# A minibinder against the methyltransferase RlmH

Our target is ribosomal RNA large subunit methyltransferase H, or RlmH, from Sulfobacillus. The site we are looking at combines helical surfaces with neighbouring loops.

Here is the target sequence: MRIRLLTVGKPRDPRLVTLTEEYLSRLPGWQWQWDWIKDEAHGDDAVERTLRDEKERLTSRIKPDDYLVLLDVEGQAVTSPQLAERLAKWLQAGRRVTFLVGGSYGVHSDLQRRADWRWSLSQLTFPHALVPLLVSEQIYRAWTIMKGHPYHKA

And here is our starting design, a minibinder of 68 residues: SRRKGYRLRLEIIRAGEDVIYLRLELEVIEDGEVREETPLTLAGSERMLDRSAPVFVDVFEEYFRENQ

Structure prediction before any mutation:
Amino acid sequence: MRIRLLTVGKPRDPRLVTLTEEYLSRLPGWQWQWDWIKDEAHGDDAVERTLRDEKERLTSRIKPDDYLVLLDVEGQAVTSPQLAERLAKWLQAGRRVTFLVGGSYGVHSDLQRRADWRWSLSQLTFPHALVPLLVSEQIYRAWTIMKGHPYHKA
Amino acid sequence: SRRKGYRLRLEIIRAGEDVIYLRLELEVIEDGEVREETPLTLAGSERMLDRSAPVFVDVFEEYFRENQ
Repeated sequence: MRIRLLTVGKPRDPRLVTLTEEYLSRLPGWQWQWDWIKDEAHGDDAVERTLRDEKERLTSRIKPDDYLVLLDVEGQAVTSPQLAERLAKWLQAGRRVTFLVGGSYGVHSDLQRRADWRWSLSQLTFPHALVPLLVSEQIYRAWTIMKGHPYHKA
Repeated sequence: SRRKGYRLRLEIIRAGEDVIYLRLELEVIEDGEVREETPLTLAGSERMLDRSAPVFVDVFEEYFRENQ
């Protein structure tokens, strides 16, 4: 299985980067990568310009046959078994799955429409810097369910 | 005369032989009372969860300091 994190920037705390990569490295036989674009936000008074610029740079890194998962607080919340079911289907389909994490203001509406699935990690408000770690942990958790839990008869 | 505050609670929960979670509860406190609770859990090995807990504490503390 090929998975990718595509993010606007990386967390400043290197422990967040290390832990994120550690969760992804615990997926035996899976290929993973973390790509990012430079975070060049122009402040609160230039949000639309920031989103448009990010959209152009992010779109150049997204292929038509990528399965695009957008991290979005207004997206669909799922249980860990439901995520595991999705992962099992993605594994069978053989497409690269790209998990897109936008900047502080989310992503341009064009990317929202391009997304194949909009996924909400939580309804709570929490630091954006945690999102890559939480995504990687959720993927790992779903993988453990697929492989080791009685409910995962893959 | 208390201001709005935040409290982060962390506990390790065993839900089976091989399933371990870090439960993280963010409590929004106003005037000494909890106004909101937003639970978040992470799965992993005990070692990974032990390493994650102080990072969450540090990140949330910085976040609240920046947002008052």

The binder's third strand forms backbone hydrogen bonds with target Y23, E137 and R141. Its first helix covers a hydrophobic patch that includes target L16, P127, L130 and L133, with salt bridges to target R12, R15 and E22 alongside.

Every structure we will see is computed rather than measured, and so is every verdict on whether a change strengthens binding, weakens it or leaves it alone. A script picks the changes, and each variant is built on the running best and compared with it.

## The third strand and the first helix

We begin with L42K/R51K/S52T/E66M. Binder L42 rests against target L134 and E137, while binder R51 lies on target L19 and pairs with E22. Binder S52 and E66 only graze target L19 and R12, respectively. The combination is predicted to impair binding severely, and the binder has no reliable placement on the target. Putting a charge where leucine was packed may be responsible, but we cannot separate the four changes.

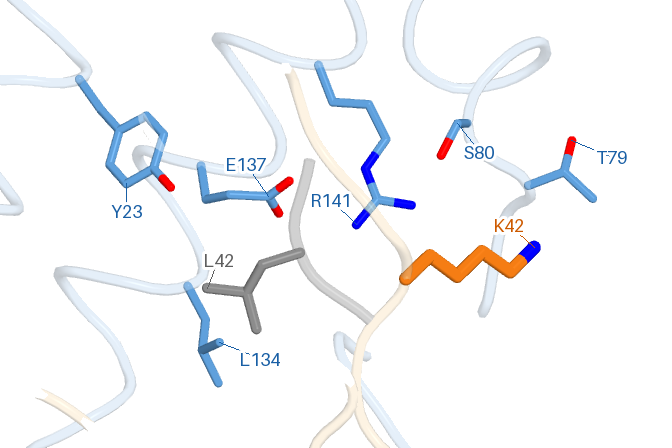
L42K, laid onto the earlier design's pose near target Y23, L134, E137 and R141, with the old side chain gray, the new one orange and target residues blue. Throughout, dashed lines are the polar contacts of just the one model drawn; a bond that most other predictions lack is treated as absent in the text.

Now take Y21W/A43L/S45P/Y63R. Binder Y21 leans on target R141, and the backbone of A43 hydrogen-bonds to target Y23 and E137. Binder S45 brushes target R26, and Y63 covers target F126 and P127. This variant ranks far lower, with no dependable binding geometry. Losing the aromatic cover at position 63 is one possible cause, although any of the changes could contribute.

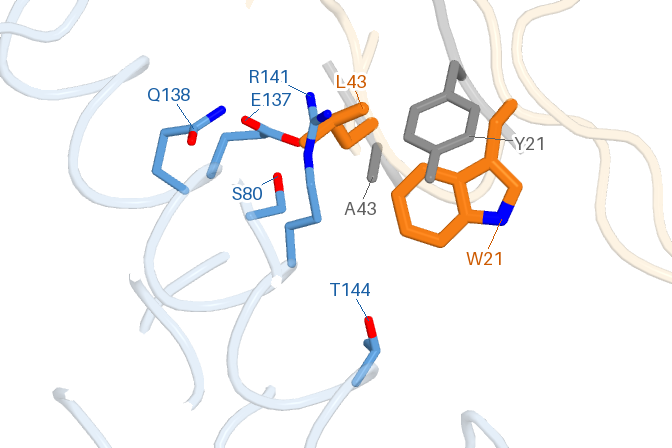
A43L and Y21W, laid onto the earlier design's pose near target E137, Q138, R141 and T144.

What about R14P alone? Binder R14 sits in the first strand and has no lasting contact with the target. The change is expected to reduce affinity, and the binder's position becomes uncertain. Proline lacks the backbone NH that strands use to pair, so the damage may be to the binder's own fold.

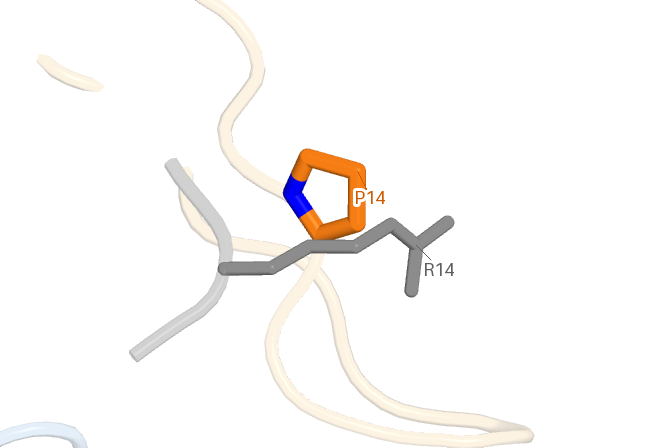
R14P, with no target residue close enough to be drawn.

D58N alters a residue of the binder's helix that forms a salt bridge with target R15. It is predicted to diminish binding sharply, and no convincing complex emerges. Asparagine is about the size of aspartate but neutral, which suggests that the negative charge itself matters here.

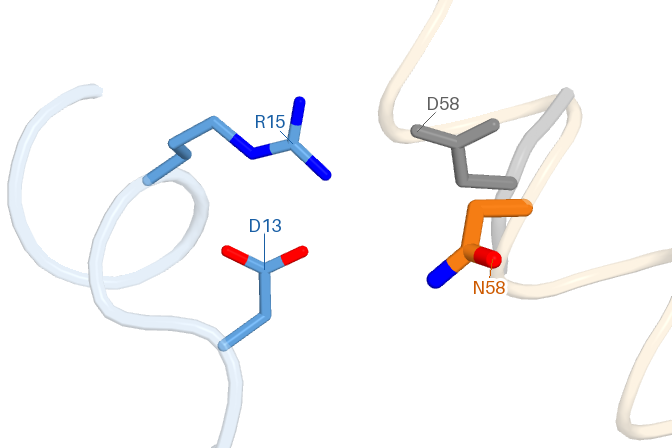
D58N beside target D13 and R15.

Next comes L42Y/R47K/R51H/F60Y. Binder L42 touches target L134 and E137, R51 meets target L19 and E22, and F60 sits against target F126, P127 and L130. Binder R47 has no regular partner on the target. The variant ranks lower and cannot be placed with any certainty. The tyrosines may bring unwelcome bulk and polarity to packed positions, though neither is tested alone.

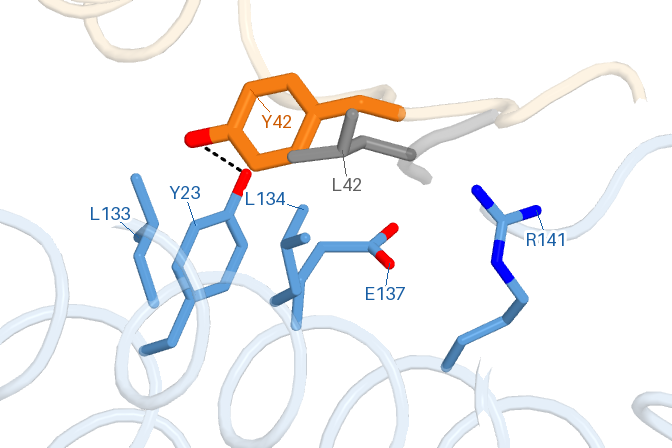
L42Y among target Y23, L133, L134, E137 and R141.

L42E/V55L changes the same leucine, next to target L134 and E137, along with a helix valine that rests on target R15 and L16. The modelled interface deteriorates badly, leaving no trustworthy arrangement to inspect. Repulsion between the new glutamate and target E137 is plausible, and the larger residue at binder position 55 may also crowd its neighbours.

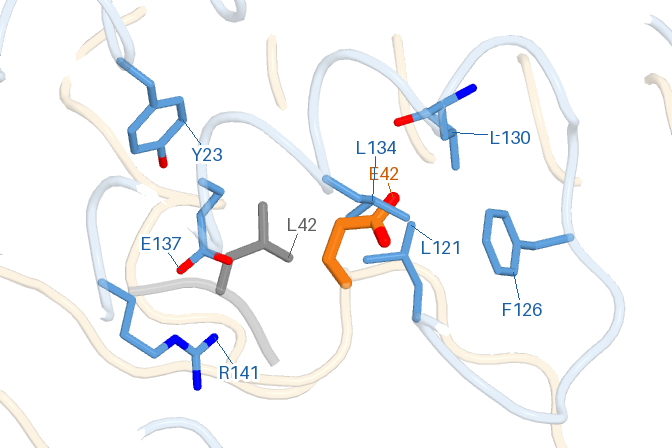
L42E, laid onto the earlier design's pose near target Y23, L130, L134, E137 and R141.

With L42A, we look at that contact with target L134 and E137 in isolation. The change is predicted to impair binding greatly, and again the binder finds no clear seat. Alanine adds neither charge nor bulk, so the likely explanation is that leucine's hydrophobic volume is needed.

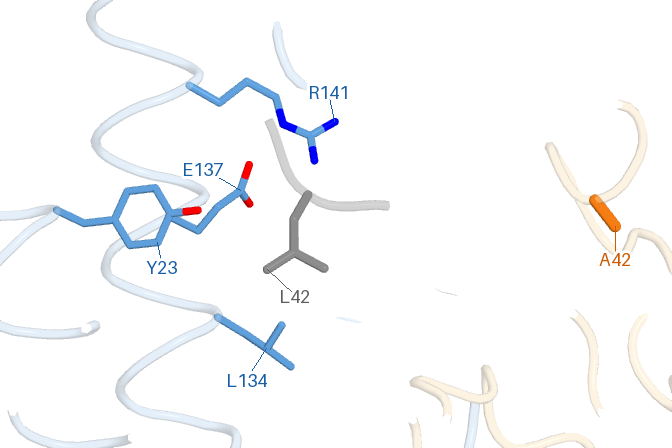
L42A, laid onto the earlier design's pose beside target Y23, L134, E137 and R141.

Consider L42I/A43H/S52Y/F60Y. In the strand, this involves the leucine against target L134 and E137 and the alanine whose backbone bonds to target Y23 and E137. In the helix, it involves the serine skimming target L19 and the phenylalanine on target F126, P127 and L130. The set is expected to reduce affinity. Its placement is unresolved, so we can only suspect that three larger side chains and a differently branched one fit poorly. Our starting design is still the running best.

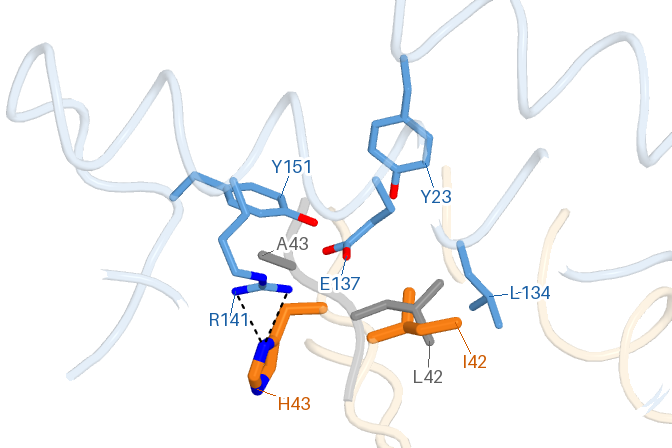
A43H and L42I near target Y23, L134, E137, R141 and Y151.

## The margins of the interface

T38V changes a third-strand threonine that lies against target L124. Predicted binding is essentially unchanged, so we keep the threonine. Valine touches the same leucine and has nearly the same shape, which suggests that the hydroxyl contributes little.

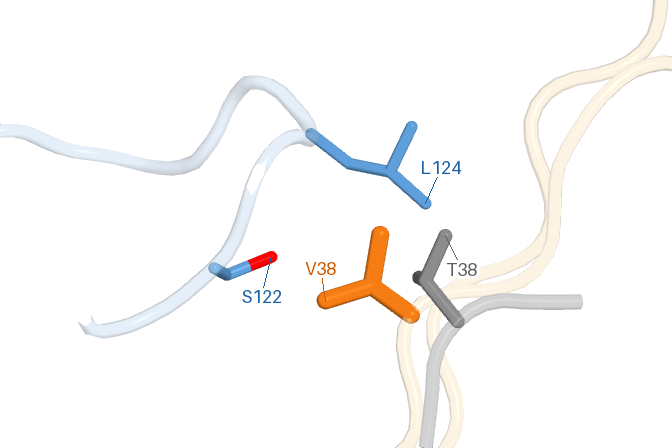
T38V beside target S122 and L124.

G16N/R47A changes one residue in the binder's first strand and one in its helix, neither in sustained contact with the target. The pair is predicted to boost binding substantially and becomes the running best. Neither new residue engages the target steadily, although binder A43 now rests against target Y151. The contacts do not explain so large a gain. An effect on the binder's fold or seating is possible, and we cannot credit either change alone.

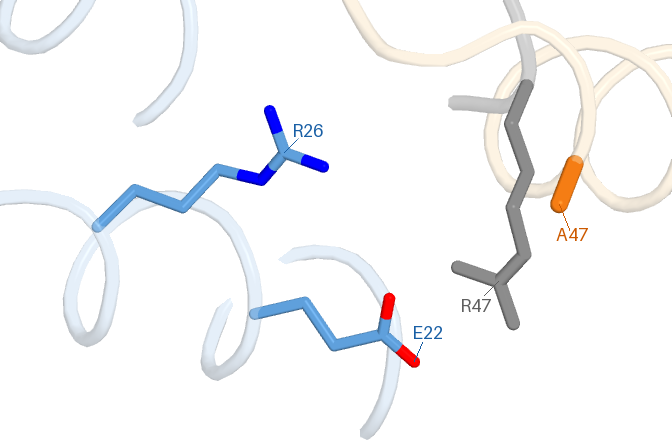
R47A with target E22 and R26.

## Around binder position 43, and the first strand

On that background we try A43L. The alanine touches target Y151, and its backbone hydrogen-bonds to target Y23 and E137. The modelled interface improves, and we carry the change forward. Leucine keeps those interactions and adds packing against target R141, although a salt bridge between binder E66 and target R12 is lost. Arginine has a hydrocarbon stretch beneath its charged tip, and the longer side chain probably benefits from reaching it. Notice that A43L also appeared in a combination that ranked far lower: a group's result need not apply to each member.

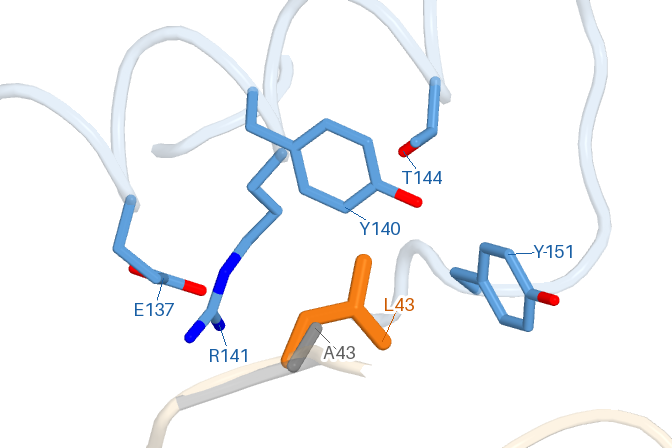
A43L among target E137, Y140, R141, T144 and Y151.

L43M/R51D replaces that leucine, packed against target R141 and Y151, and the helix arginine paired with target E22. The variant is predicted to diminish binding. Methionine keeps the backbone bonds and contacts target Y140, R141 and T144, but aspartate merely grazes target L19, and binder V19 loses touch with target P150. Trading a salt bridge for like charges seems the likeliest cost, though methionine may share the blame.

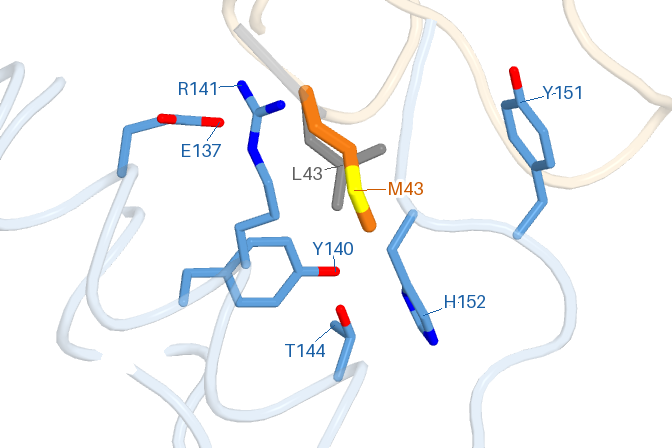
L43M among target E137, Y140, R141, T144 and Y151.

I13T takes us to the first strand, where the isoleucine makes no consistent target contact. This variant ranks lower. Threonine makes none either, so the contacts offer no explanation. Perhaps the smaller, more polar residue supports the binder's fold less well.

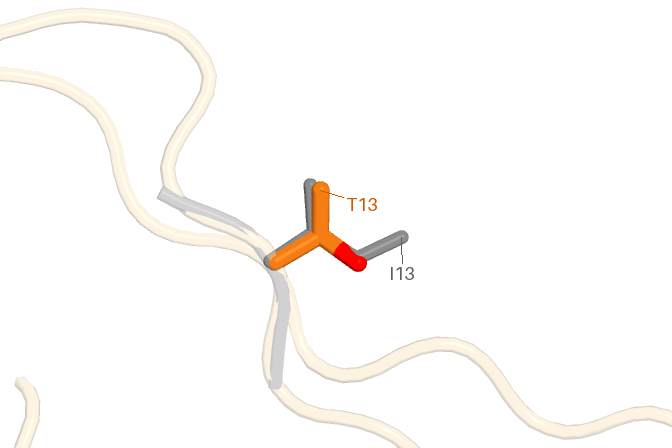
I13T, with no target residue near enough to appear.

Now we have L43F/G44V/S52A/Y63E. Binder L43 lies against target R141 and Y151, and Y63 against target P127. Binder G44, in a loop, lightly touches target Y23, as S52 does target L19. Together the changes are expected to reduce affinity greatly, and the complex is left poorly defined. A bulky ring, a less flexible loop or a charge on the hydrophobic patch could each be responsible.

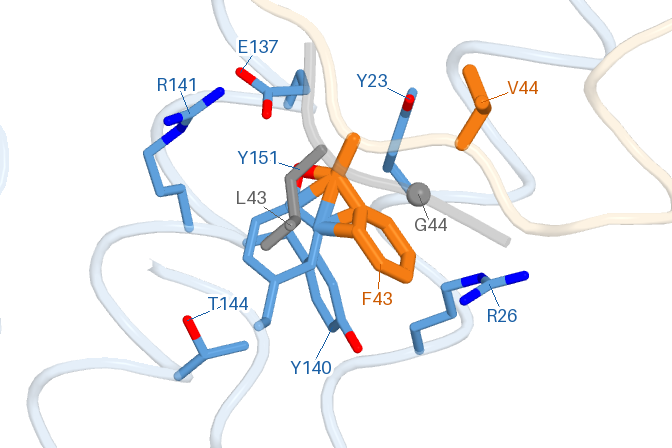
L43F and G44V near target Y23, R26, E137, Y140, R141 and Y151.

R14P comes up again, now on a running best that carries G16N/A43L/R47A. The arginine still has no stable partner on the target. This time the change is predicted to impair binding severely. Proline has no such partner either, and binder Y63 even gains contact with target F126, so the contacts do not account for the loss. A disturbed strand would fit the results on both backgrounds.

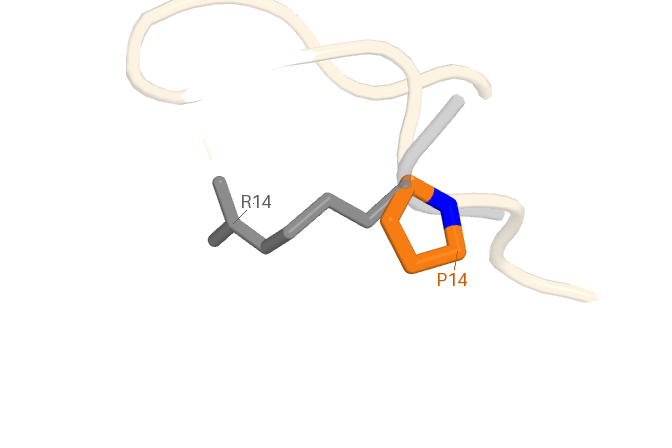
R14P, with no target residue within drawing distance.

In Y21F/L42N/L43V/F60S, the tyrosine being replaced currently has no persistent target contact. Binder L42 meets target E137, L43 meets target R141 and Y151, and F60 covers target F126, P127 and L130. The variant ranks far lower, with no credible binding arrangement. Shrinking three hydrophobic side chains, two of them to polar ones, probably removes too much packing, in line with what we saw for L42A.

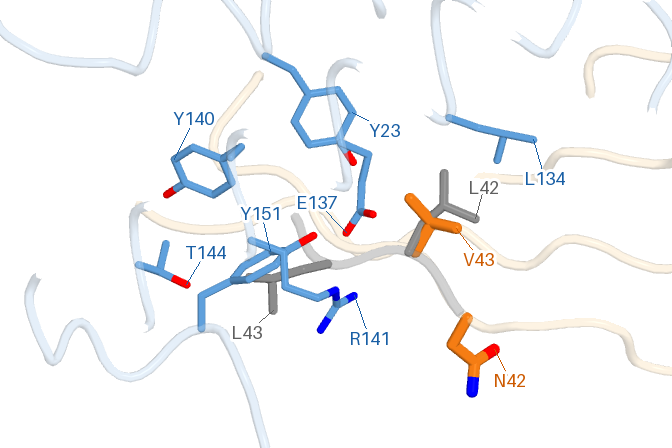
L43V and L42N near target Y23, L134, E137, R141 and Y151.

## Facing target L19, R26, L124 and R141

S52A, on its own, changes the helix serine that just reaches target L19. It ranks about the same, and the running best keeps its serine. Alanine settles more closely against that leucine, while binder V19 loses its contact with target P150. The gain and the loss may offset each other, or both may be minor.

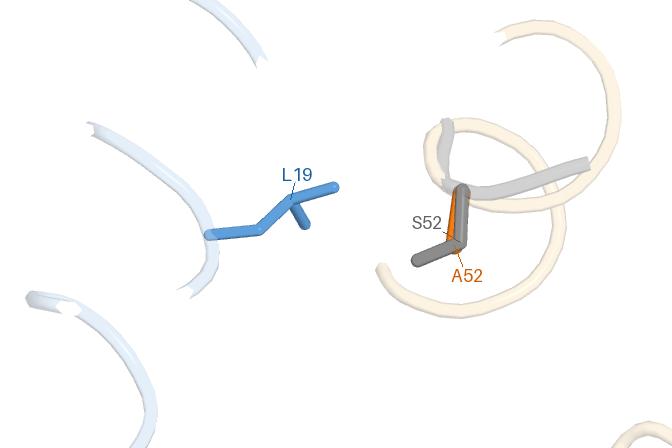
S52A beside target L19.

Then there is Y21W/T38I/P39E/S45P. Binder Y21 and P39, in the second and third strands, make no steady contact, while T38 and S45 only brush target L124 and R26. The combination is predicted to improve binding and becomes the running best. Tryptophan now lies against target R141, isoleucine against target L124 and proline against target R26, while the glutamate finds no regular partner. Elsewhere, binder V55 gains target L19, and binder E37 loses target L124. Fuller packing around the rim is a reasonable explanation, but no variant isolates any of these four changes.

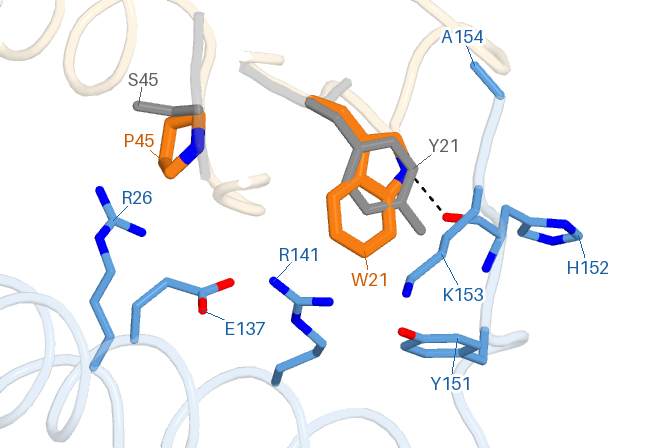
Y21W and S45P near target R26, E137, R141 and Y151.

## The interface as a whole

That variant is our overall best. It carries G16N/Y21W/T38I/P39E/A43L/S45P/R47A and ranks far higher than the start. Its interface is predicted with confidence, although whether it really binds is unknown.

Here is its sequence: SRRKGYRLRLEIIRANEDVIWLRLELEVIEDGEVREEIELTLLGPEAMLDRSAPVFVDVFEEYFRENQ

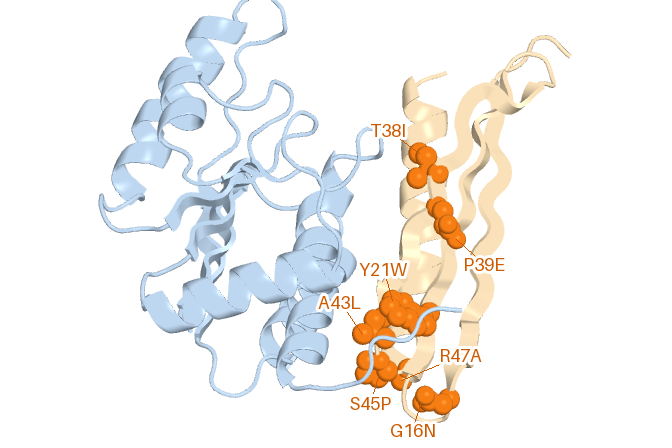
The whole final complex, with the target pale blue, the binder pale orange and the side chains that differ from the start as orange spheres.

So what does this target want from a binder? The predictions favor a strand whose backbone, at binder positions 41 and 43, hydrogen-bonds to target R141, Y23 and E137. They favor leucine at position 42, where every variant with a replacement ranks lower, and leucine over alanine at 43. Around this strand, binder W21, I38 and P45 pack against target R141, L124 and R26, and are favored as a group with E39.

Along the helix, the best model keeps binder M48, V55, F56, V59, F60 and Y63 as a largely hydrophobic face over target L16, L19, Y23, P127, L130 and L133. Complementary charges border it: binder R51 with target E22, binder E62 with target R12, and binder D58 with target R15, the only one of these pairs tested alone.

The predictions argue against neutralizing binder D58 or trimming L42 and, less directly, against placing charges at packed hydrophobic positions or reversing the charge at 51. They also reach beyond the contact surface, favoring binder N16 and A47 as a pair, isoleucine over threonine at 13, and no proline at 14.